Edits to a minibinder against a Lentisphaera protein tyrosine phosphatase

The target was a protein tyrosine phosphatase from Lentisphaera, or possibly one domain of it.

Target sequence: MMNILFVCNANSCRSPMAAAFFNHLCTQNKITGVAAVSAGTQAEEGAPASQLAVALMANLGVVIENHISRRVTAEMVSDCEAIFCMEKAQLNELTKDFPEAKEKARLLLTLLDSKLGVEDPVGGDDEMYQQCFLNMMPALAELSDRIIRSR

Starting binder, 67 residues: MDETFREVMKTLRELAKQVYEFKKGGSSSSSKEKKEIRELIKKGYKEFAGEDDTANSIFKIMFNFLR

Modelled complex:
Amino acid sequence: MMNILFVCNANSCRSPMAAAFFNHLCTQNKITGVAAVSAGTQAEEGAPASQLAVALMANLGVVIENHISRRVTAEMVSDCEAIFCMEKAQLNELTKDFPEAKEKARLLLTLLDSKLGVEDPVGGDDEMYQQCFLNMMPALAELSDRIIRSR
Amino acid sequence: MDETFREVMKTLRELAKQVYEFKKGGSSSSSKEKKEIRELIKKGYKEFAGEDDTANSIFKIMFNFLR
Repeated sequence: MMNILFVCNANSCRSPMAAAFFNHLCTQNKITGVAAVSAGTQAEEGAPASQLAVALMANLGVVIENHISRRVTAEMVSDCEAIFCMEKAQLNELTKDFPEAKEKARLLLTLLDSKLGVEDPVGGDDEMYQQCFLNMMPALAELSDRIIRSR
Repeated sequence: MDETFREVMKTLRELAKQVYEFKKGGSSSSSKEKKEIRELIKKGYKEFAGEDDTANSIFKIMFNFLR
């Protein structure tokens, strides 16, 4: 089982959407033996996903209603093959707190040859959440395509 | 079926990049440019309509995002 970890700040918007949409892509492409999970560097343990994120994902047929926010743990870092952070701040904090992550972690948008982060939509409206998803979607599709090509 | 989904996602990836660049352009973005991107989204939707429900929803999200 290849585990992929998506990391944002709170694990309530960006990383839950990224993980769930990526898992959906894997199902649609019949990619087996791969699973994505998510966590936050500053997550409040047990908090639900943002309602706007839940609604957006539901429009795509992707369920995150039962998501529970988790803080990054050493076990998560050890168990995954790759880590994708939403912003430089999470990447820096992750690799400082978990040196093992240094070999596994990169910014999500580097999959598109970009050094930009994915801006946090929290506090925004539905358009901010749509922008957030549309920024991540091409990178998640690229990742699934790279996995297909590697097999 | 896998190959069709990959074609759809390639189209969506390219369109999402254009949508992002348009929104990032701010005041330099034109009503004509918005219409052109919206037409490309409609063309993609027509080409791939009925192939995948998730892709259909993404086309609609992009189209409404540029309303």

The site was mostly helical, with nonpolar target residues such as Phe21, Leu25, Leu60, Leu134 and Pro138 among polar ones such as Gln28, Glu127, Gln130 and Glu142. The binder faced it with its first and third helices. Every structure and binding effect here came from computation, not measurement. Each step edited the parent, meaning the best design so far, and was compared with it.

1. Phe5Gln + Tyr20Thr + Ile58Tyr was expected to hurt badly. In the parent, Phe5 lay against target Leu25, Gln28 and Asn29, Tyr20 against target Asn135, and Ile58 against target Phe21 and Phe133. The variant could not be placed reliably, so lost aromatic surface and crowding at binder position 58 were only possible causes.

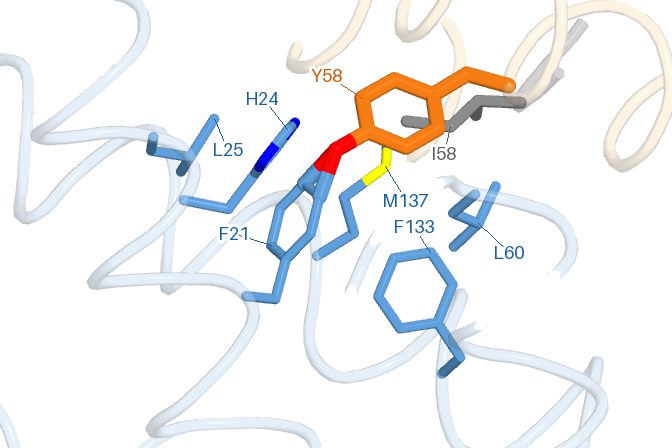
Ile58Tyr near target Phe21 and Phe133, with the old side chain gray, the new one orange and target residues blue. These views use one predicted model apiece and draw its polar contacts as dashes; the text goes by what most predictions agree on, which may be fewer bonds.

2. Tyr20Phe + Asp52Leu + Ile61Ala was expected to reduce affinity sharply, and gave no dependable complex. Loop residue Asp52 had only grazed target Gln28, but Ile61 had covered target Leu60, Gln130 and Leu134. Shrinking it plausibly left a hydrophobic gap, though the other edits may have contributed.

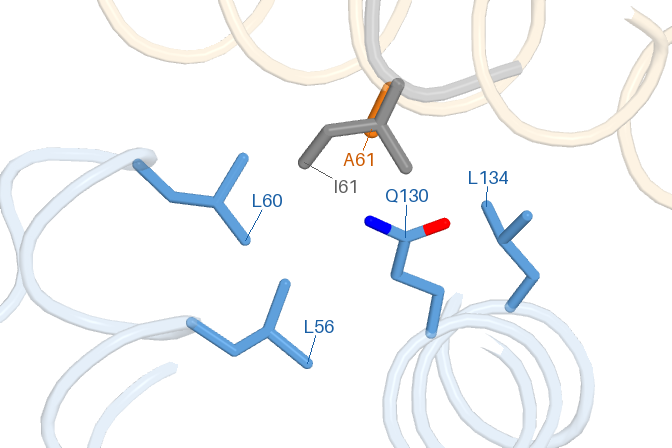
Ile61Ala beside target Leu60, Gln130 and Leu134.

3. A large loss was expected from Leu12Tyr + Thr54Tyr + Arg67Leu. Thr54 had hydrogen-bonded to target His24 and the Leu60 backbone, Arg67 had paired with target Glu127, and Leu12 had brushed target Met137. Tyrosine's hydroxyl reaches much farther than threonine's and leucine has no charge, but the binding mode was too uncertain to assign blame.

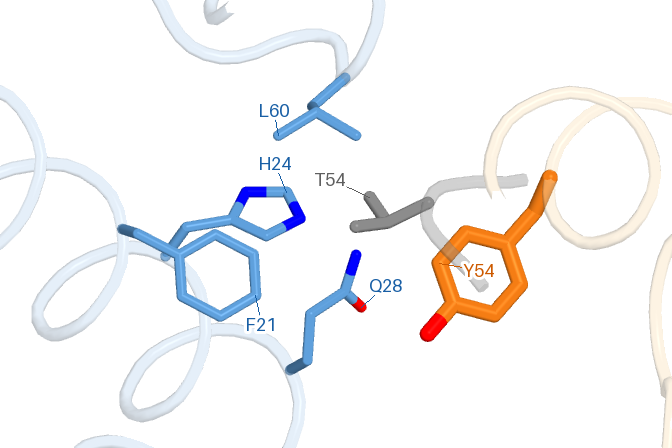
Thr54Tyr laid onto the parent's pose, near target His24 and Leu60.

4. Ser31Lys was expected to make little difference. Neither side chain at this second-helix position held a target contact. Target Glu127 switched its salt bridge from binder Arg67 to Lys23, and the parent stayed.

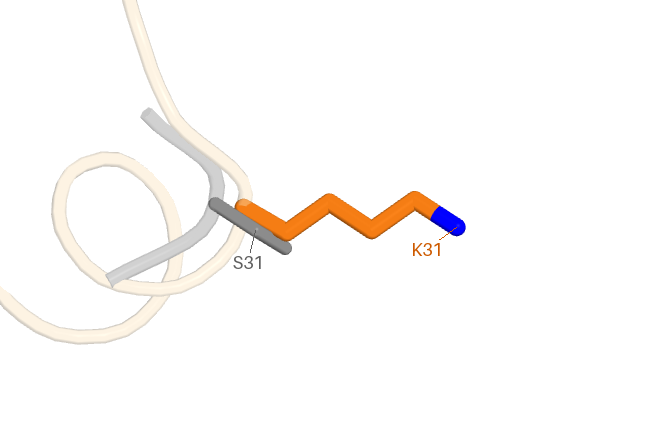
Ser31Lys, with no target residue close enough to draw.

5. Asp2Thr + Arg13Trp + Ala16Val was expected to hurt severely, with no trustworthy placement. Asp2 had hardly reached target Gln28, whereas Arg13 and Ala16 had met target Pro138, with Arg13 also bridging to target Glu142. The lost charge pair or added bulk near the proline could have been responsible.

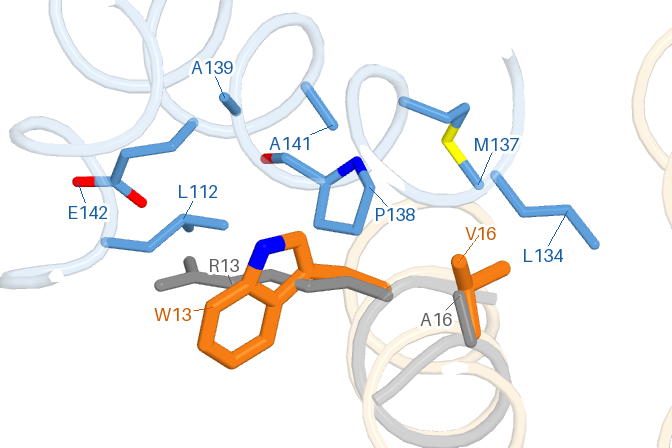
Arg13Trp + Ala16Val around target Pro138 and Glu142.

6. With Phe5Arg + Ser57Ile + Phe65Arg, affinity was expected to fall steeply. The arginines hydrogen-bonded to target Gln28 and Gln131, but binder position 5 lost target Leu25 and Asn29, and position 65 lost target Glu127. Ile57 gave up serine's hydrogen bond to the target Asn59 backbone, and the binder's Arg67 salt bridge disappeared. The new polar bonds apparently could not compensate.

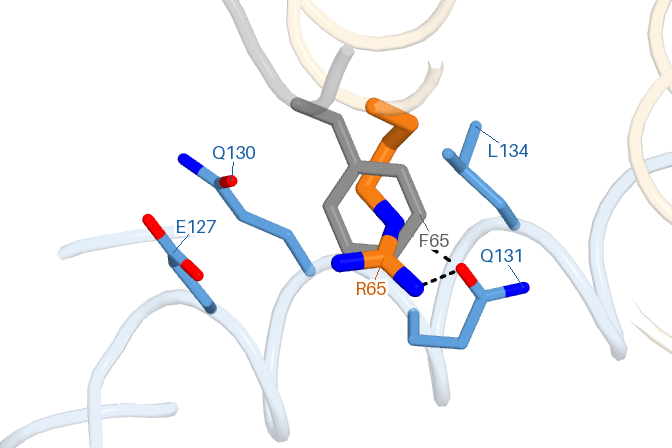
Phe65Arg among target Glu127, Gln130, Gln131 and Leu134.

7. Asp2Glu was expected to be neutral. The longer side chain reached target Asn29 and formed a salt bridge with target Lys30, where aspartate had merely skimmed target Gln28. Water may have competed with this peripheral pairing. The edit was not kept.

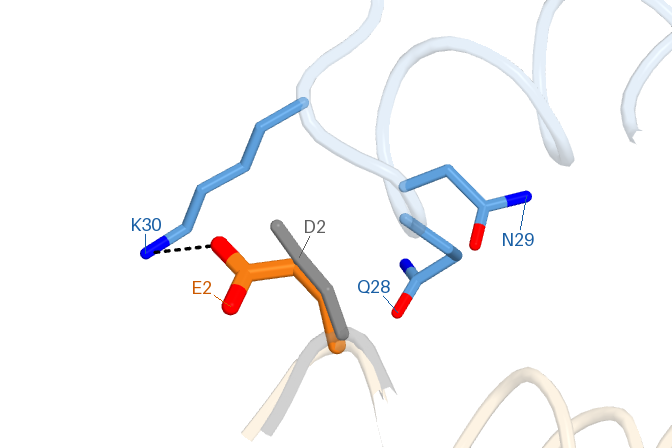
Asp2Glu near target Gln28, Asn29 and Lys30.

8. Arg6Phe + Lys23Arg + Arg67His was expected to hurt considerably. Phe6 lost arginine's contact with target Ile148, His67 no longer bridged to target Glu127, and binder Thr54 stopped resting against target His24. Arg23 gained a hydrogen bond to target Gln131, seemingly too little in return.

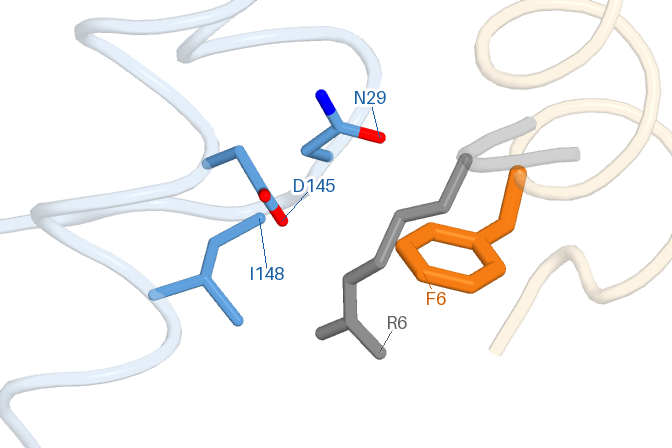
Arg6Phe near target Asp145 and Ile148.

9. Ser57Arg + Ile58Met + Arg67Ile was expected to reduce affinity greatly, leaving the complex poorly defined. Ser57 had sat against target Asn59 and Leu60, perhaps too closely to allow arginine. The branched Ile58 against target Phe21 and Phe133 was also replaced, as was the charge facing target Glu127.

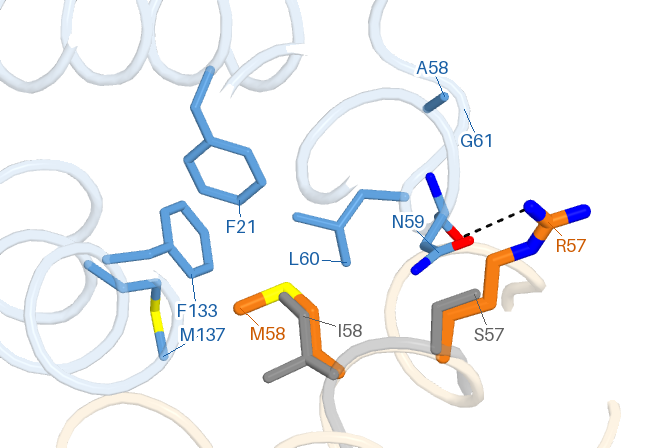
Ser57Arg + Ile58Met near target Phe21, Asn59, Leu60 and Phe133.

10. Asp2Ser + Phe5Tyr + Ser57Gly was expected to enhance affinity, and became the parent. Tyr5 kept the ring against target Leu25, Gln28 and Asn29, while Ser2 made only light contact. Gly57 lost the hydrogen bond to target Asn59, yet binder Met9, Lys17 and Tyr20 gained contacts with target Phe21, Pro138 and Gln131, respectively. The first helix may have settled closer, though no single edit could be credited.

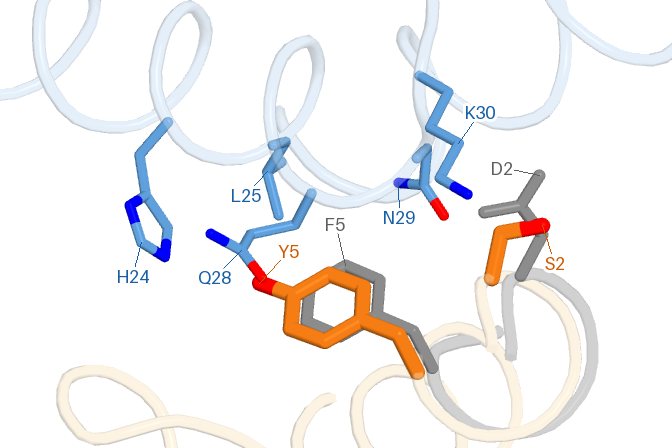
Phe5Tyr + Asp2Ser beside target Leu25, Gln28 and Asn29.

11. Ser2Thr + Tyr5Leu + Lys23Arg was expected to hurt substantially. Leu5 retained target Gln28 but lost Leu25 and Asn29, and Thr2 made no lasting contact. Arg23 lay against target Gln131 instead of pairing with Glu127 as lysine had. As in step 6, removing the ring at binder position 5 accompanied a loss, although other edits again came with it.

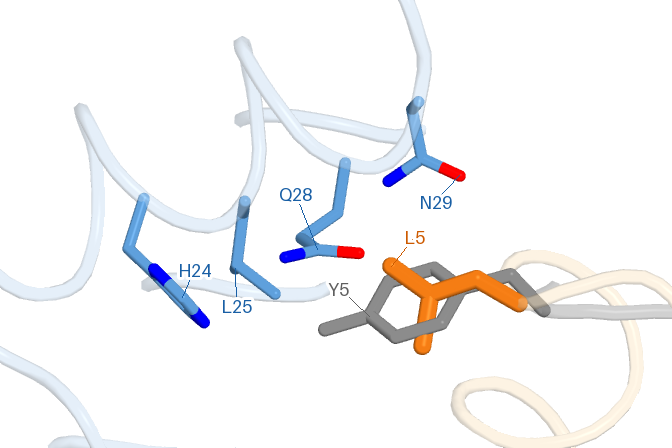
Tyr5Leu facing target Leu25, Gln28 and Asn29.

12. Lys17Phe alone was expected to reduce affinity drastically. Lysine had lain along target Leu112 and Pro138, and phenylalanine held neither. Binder Tyr20 also lost target Gln131, and binder Thr54 lost its nonpolar contact with target Leu60, suggesting that the rigid ring disturbed the wider fit.

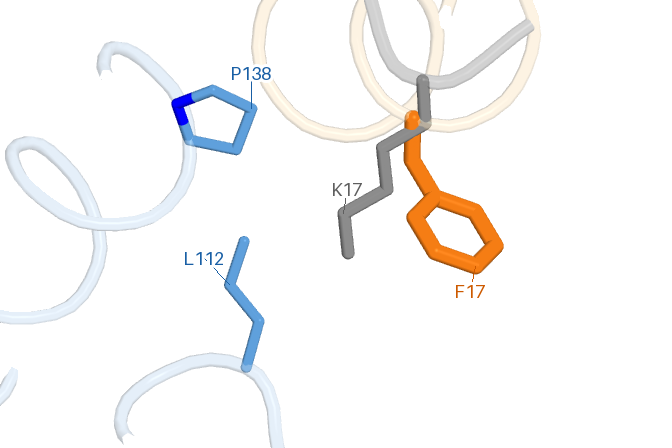
Lys17Phe near target Leu112 and Pro138.

13. Phe65Leu was expected to help, and was carried forward. At the end of the third helix, leucine kept target Glu127, Gln131 and Leu134 and added Gln130. Binder Ala16 and Val19 now met target Leu134, and binder Asn64 hydrogen-bonded to target Gln130. A smaller, still hydrophobic side chain probably let both helices close around that target leucine.

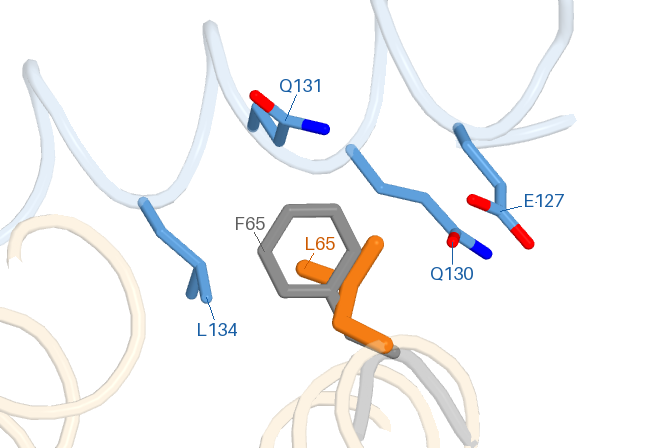
Phe65Leu among target Glu127, Gln130, Gln131 and Leu134.

14. No real change was expected from Ser29Ala, in a binder loop that stayed clear of the target. A salt bridge from binder Arg6 to target Asp145 disappeared without evident cost. The parent remained.

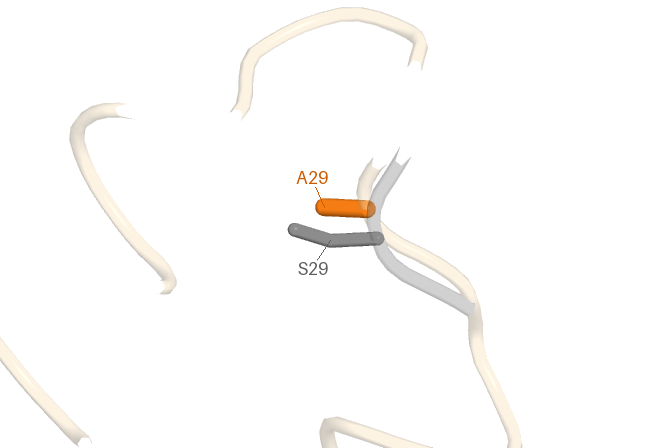
Ser29Ala, with no target residue within drawing range.

15. Leu12Pro + Lys17Ile + Ile61Ser was expected to hurt heavily, and produced no credible binding mode. Proline may have disrupted the first helix, while serine removed the hydrophobic bulk that had met target Gln130 and Leu134. The lysine along target Leu112 and Pro138 was gone too.

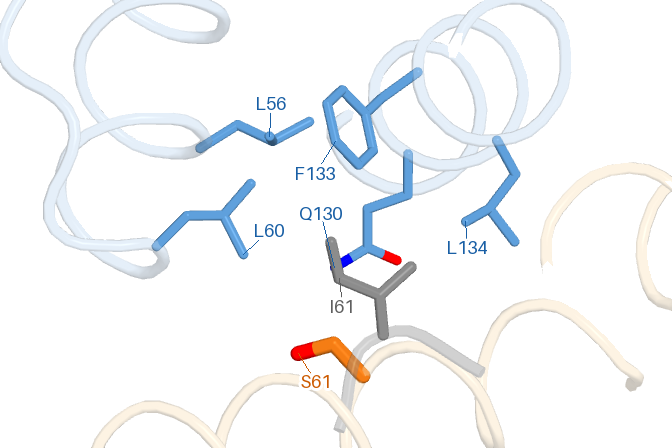
Ile61Ser laid onto the parent's pose, near target Gln130 and Leu134.

16. Met1Gln + Ala16Ser + Lys17Ala was expected to leave affinity about level, and was not adopted. Gln1 stayed free, Ser16 kept target Leu134 but lost Pro138, and Ala17 lost target Leu112 and Pro138. Lysine's contacts therefore looked dispensable, and the penalty in step 12 more likely came from phenylalanine's bulk.

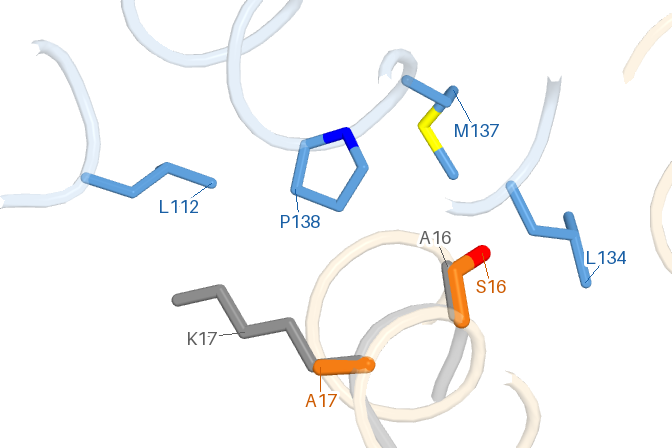
Ala16Ser + Lys17Ala near target Leu112, Leu134 and Pro138.

17. Met1Gln on its own was expected neither to help nor to hurt. The binder's first residue had no persistent target contact in either form, and the parent stood.

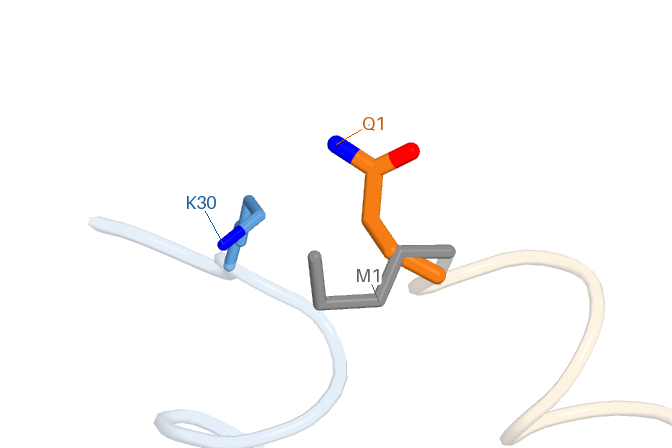
Met1Gln with target Lys30 nearby.

18. For Lys32Glu + Glu47Lys + Gly50Ser, little change was expected, and the edits were dropped. All lay away from the target, in the second helix or following loop. Binder Tyr20 lost its Gln131 contact and Asn135 hydrogen bond on the target, and binder Lys24 its salt bridge to target Glu119. The contacts did not explain why this cost so little.

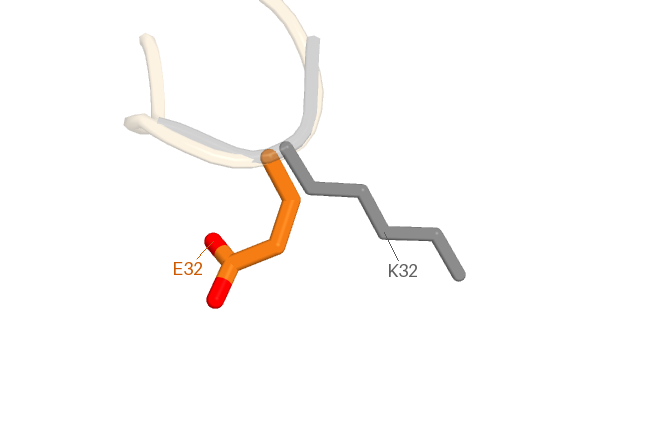
Lys32Glu, with no target residue near enough to show.

19. Gln18Glu was expected to have no appreciable effect. This first-helix position did not engage the target with or without the charge, and the parent was retained.

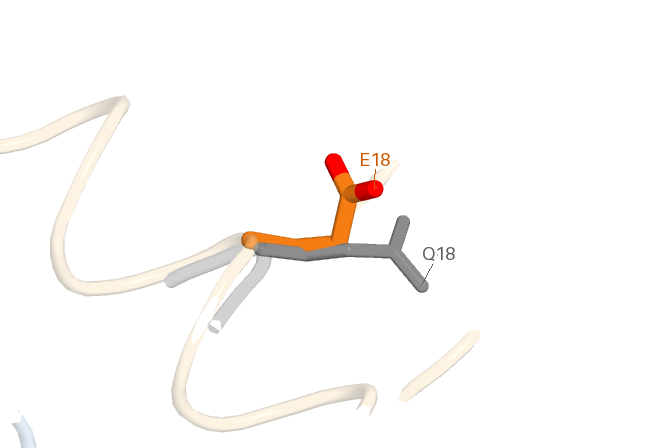
Gln18Glu, with no target residue close enough to appear.

The best design came from step 13 and carried Asp2Ser + Phe5Tyr + Ser57Gly + Phe65Leu. It was predicted to bind far better than the start, with a confidently modelled interface.

Final sequence: MSETYREVMKTLRELAKQVYEFKKGGSSSSSKEKKEIRELIKKGYKEFAGEDDTANGIFKIMFNLLR

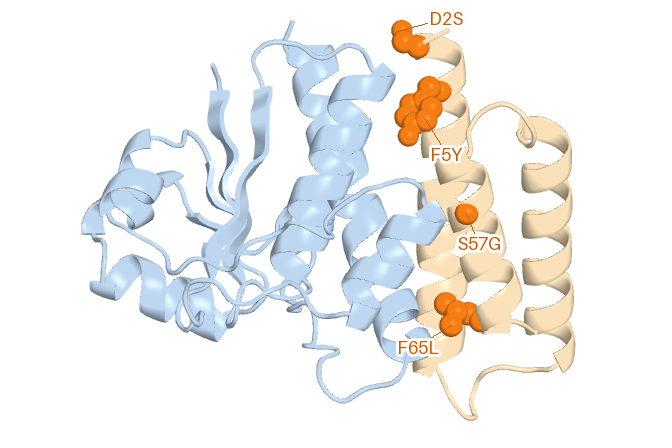
The final complex, with the target pale blue, the binder pale orange and side chains differing from the start as orange spheres.

For this target, the predictions favored close hydrophobic packing from the first and third helices. Binder Ala16, Val19, Ile61, Met62 and Leu65 surrounded target Leu134, with leucine preferred to phenylalanine at position 65. Binder Met9 and Ile58 covered target Phe21, and an aromatic ring at binder position 5 suited target Leu25, Gln28 and Asn29. Glycine at binder position 57 fitted beside target Leu60, although it was never tested alone.

The favored design also kept binder Thr54 bonded to target His24 and the Leu60 backbone, Asn64 to target Gln130, and Arg13 to target Glu142. Salt bridges from binder Arg6, Lys24 and Arg67 appeared individually expendable, and edits away from the target brought no predicted gain.

The clearest thing to avoid was phenylalanine at binder position 17. On weaker evidence from combined edits, the predictions also disfavored losing the ring at binder position 5, shrinking Ile61, placing a charge at 65, or adding bulk at 54, 57 or 58.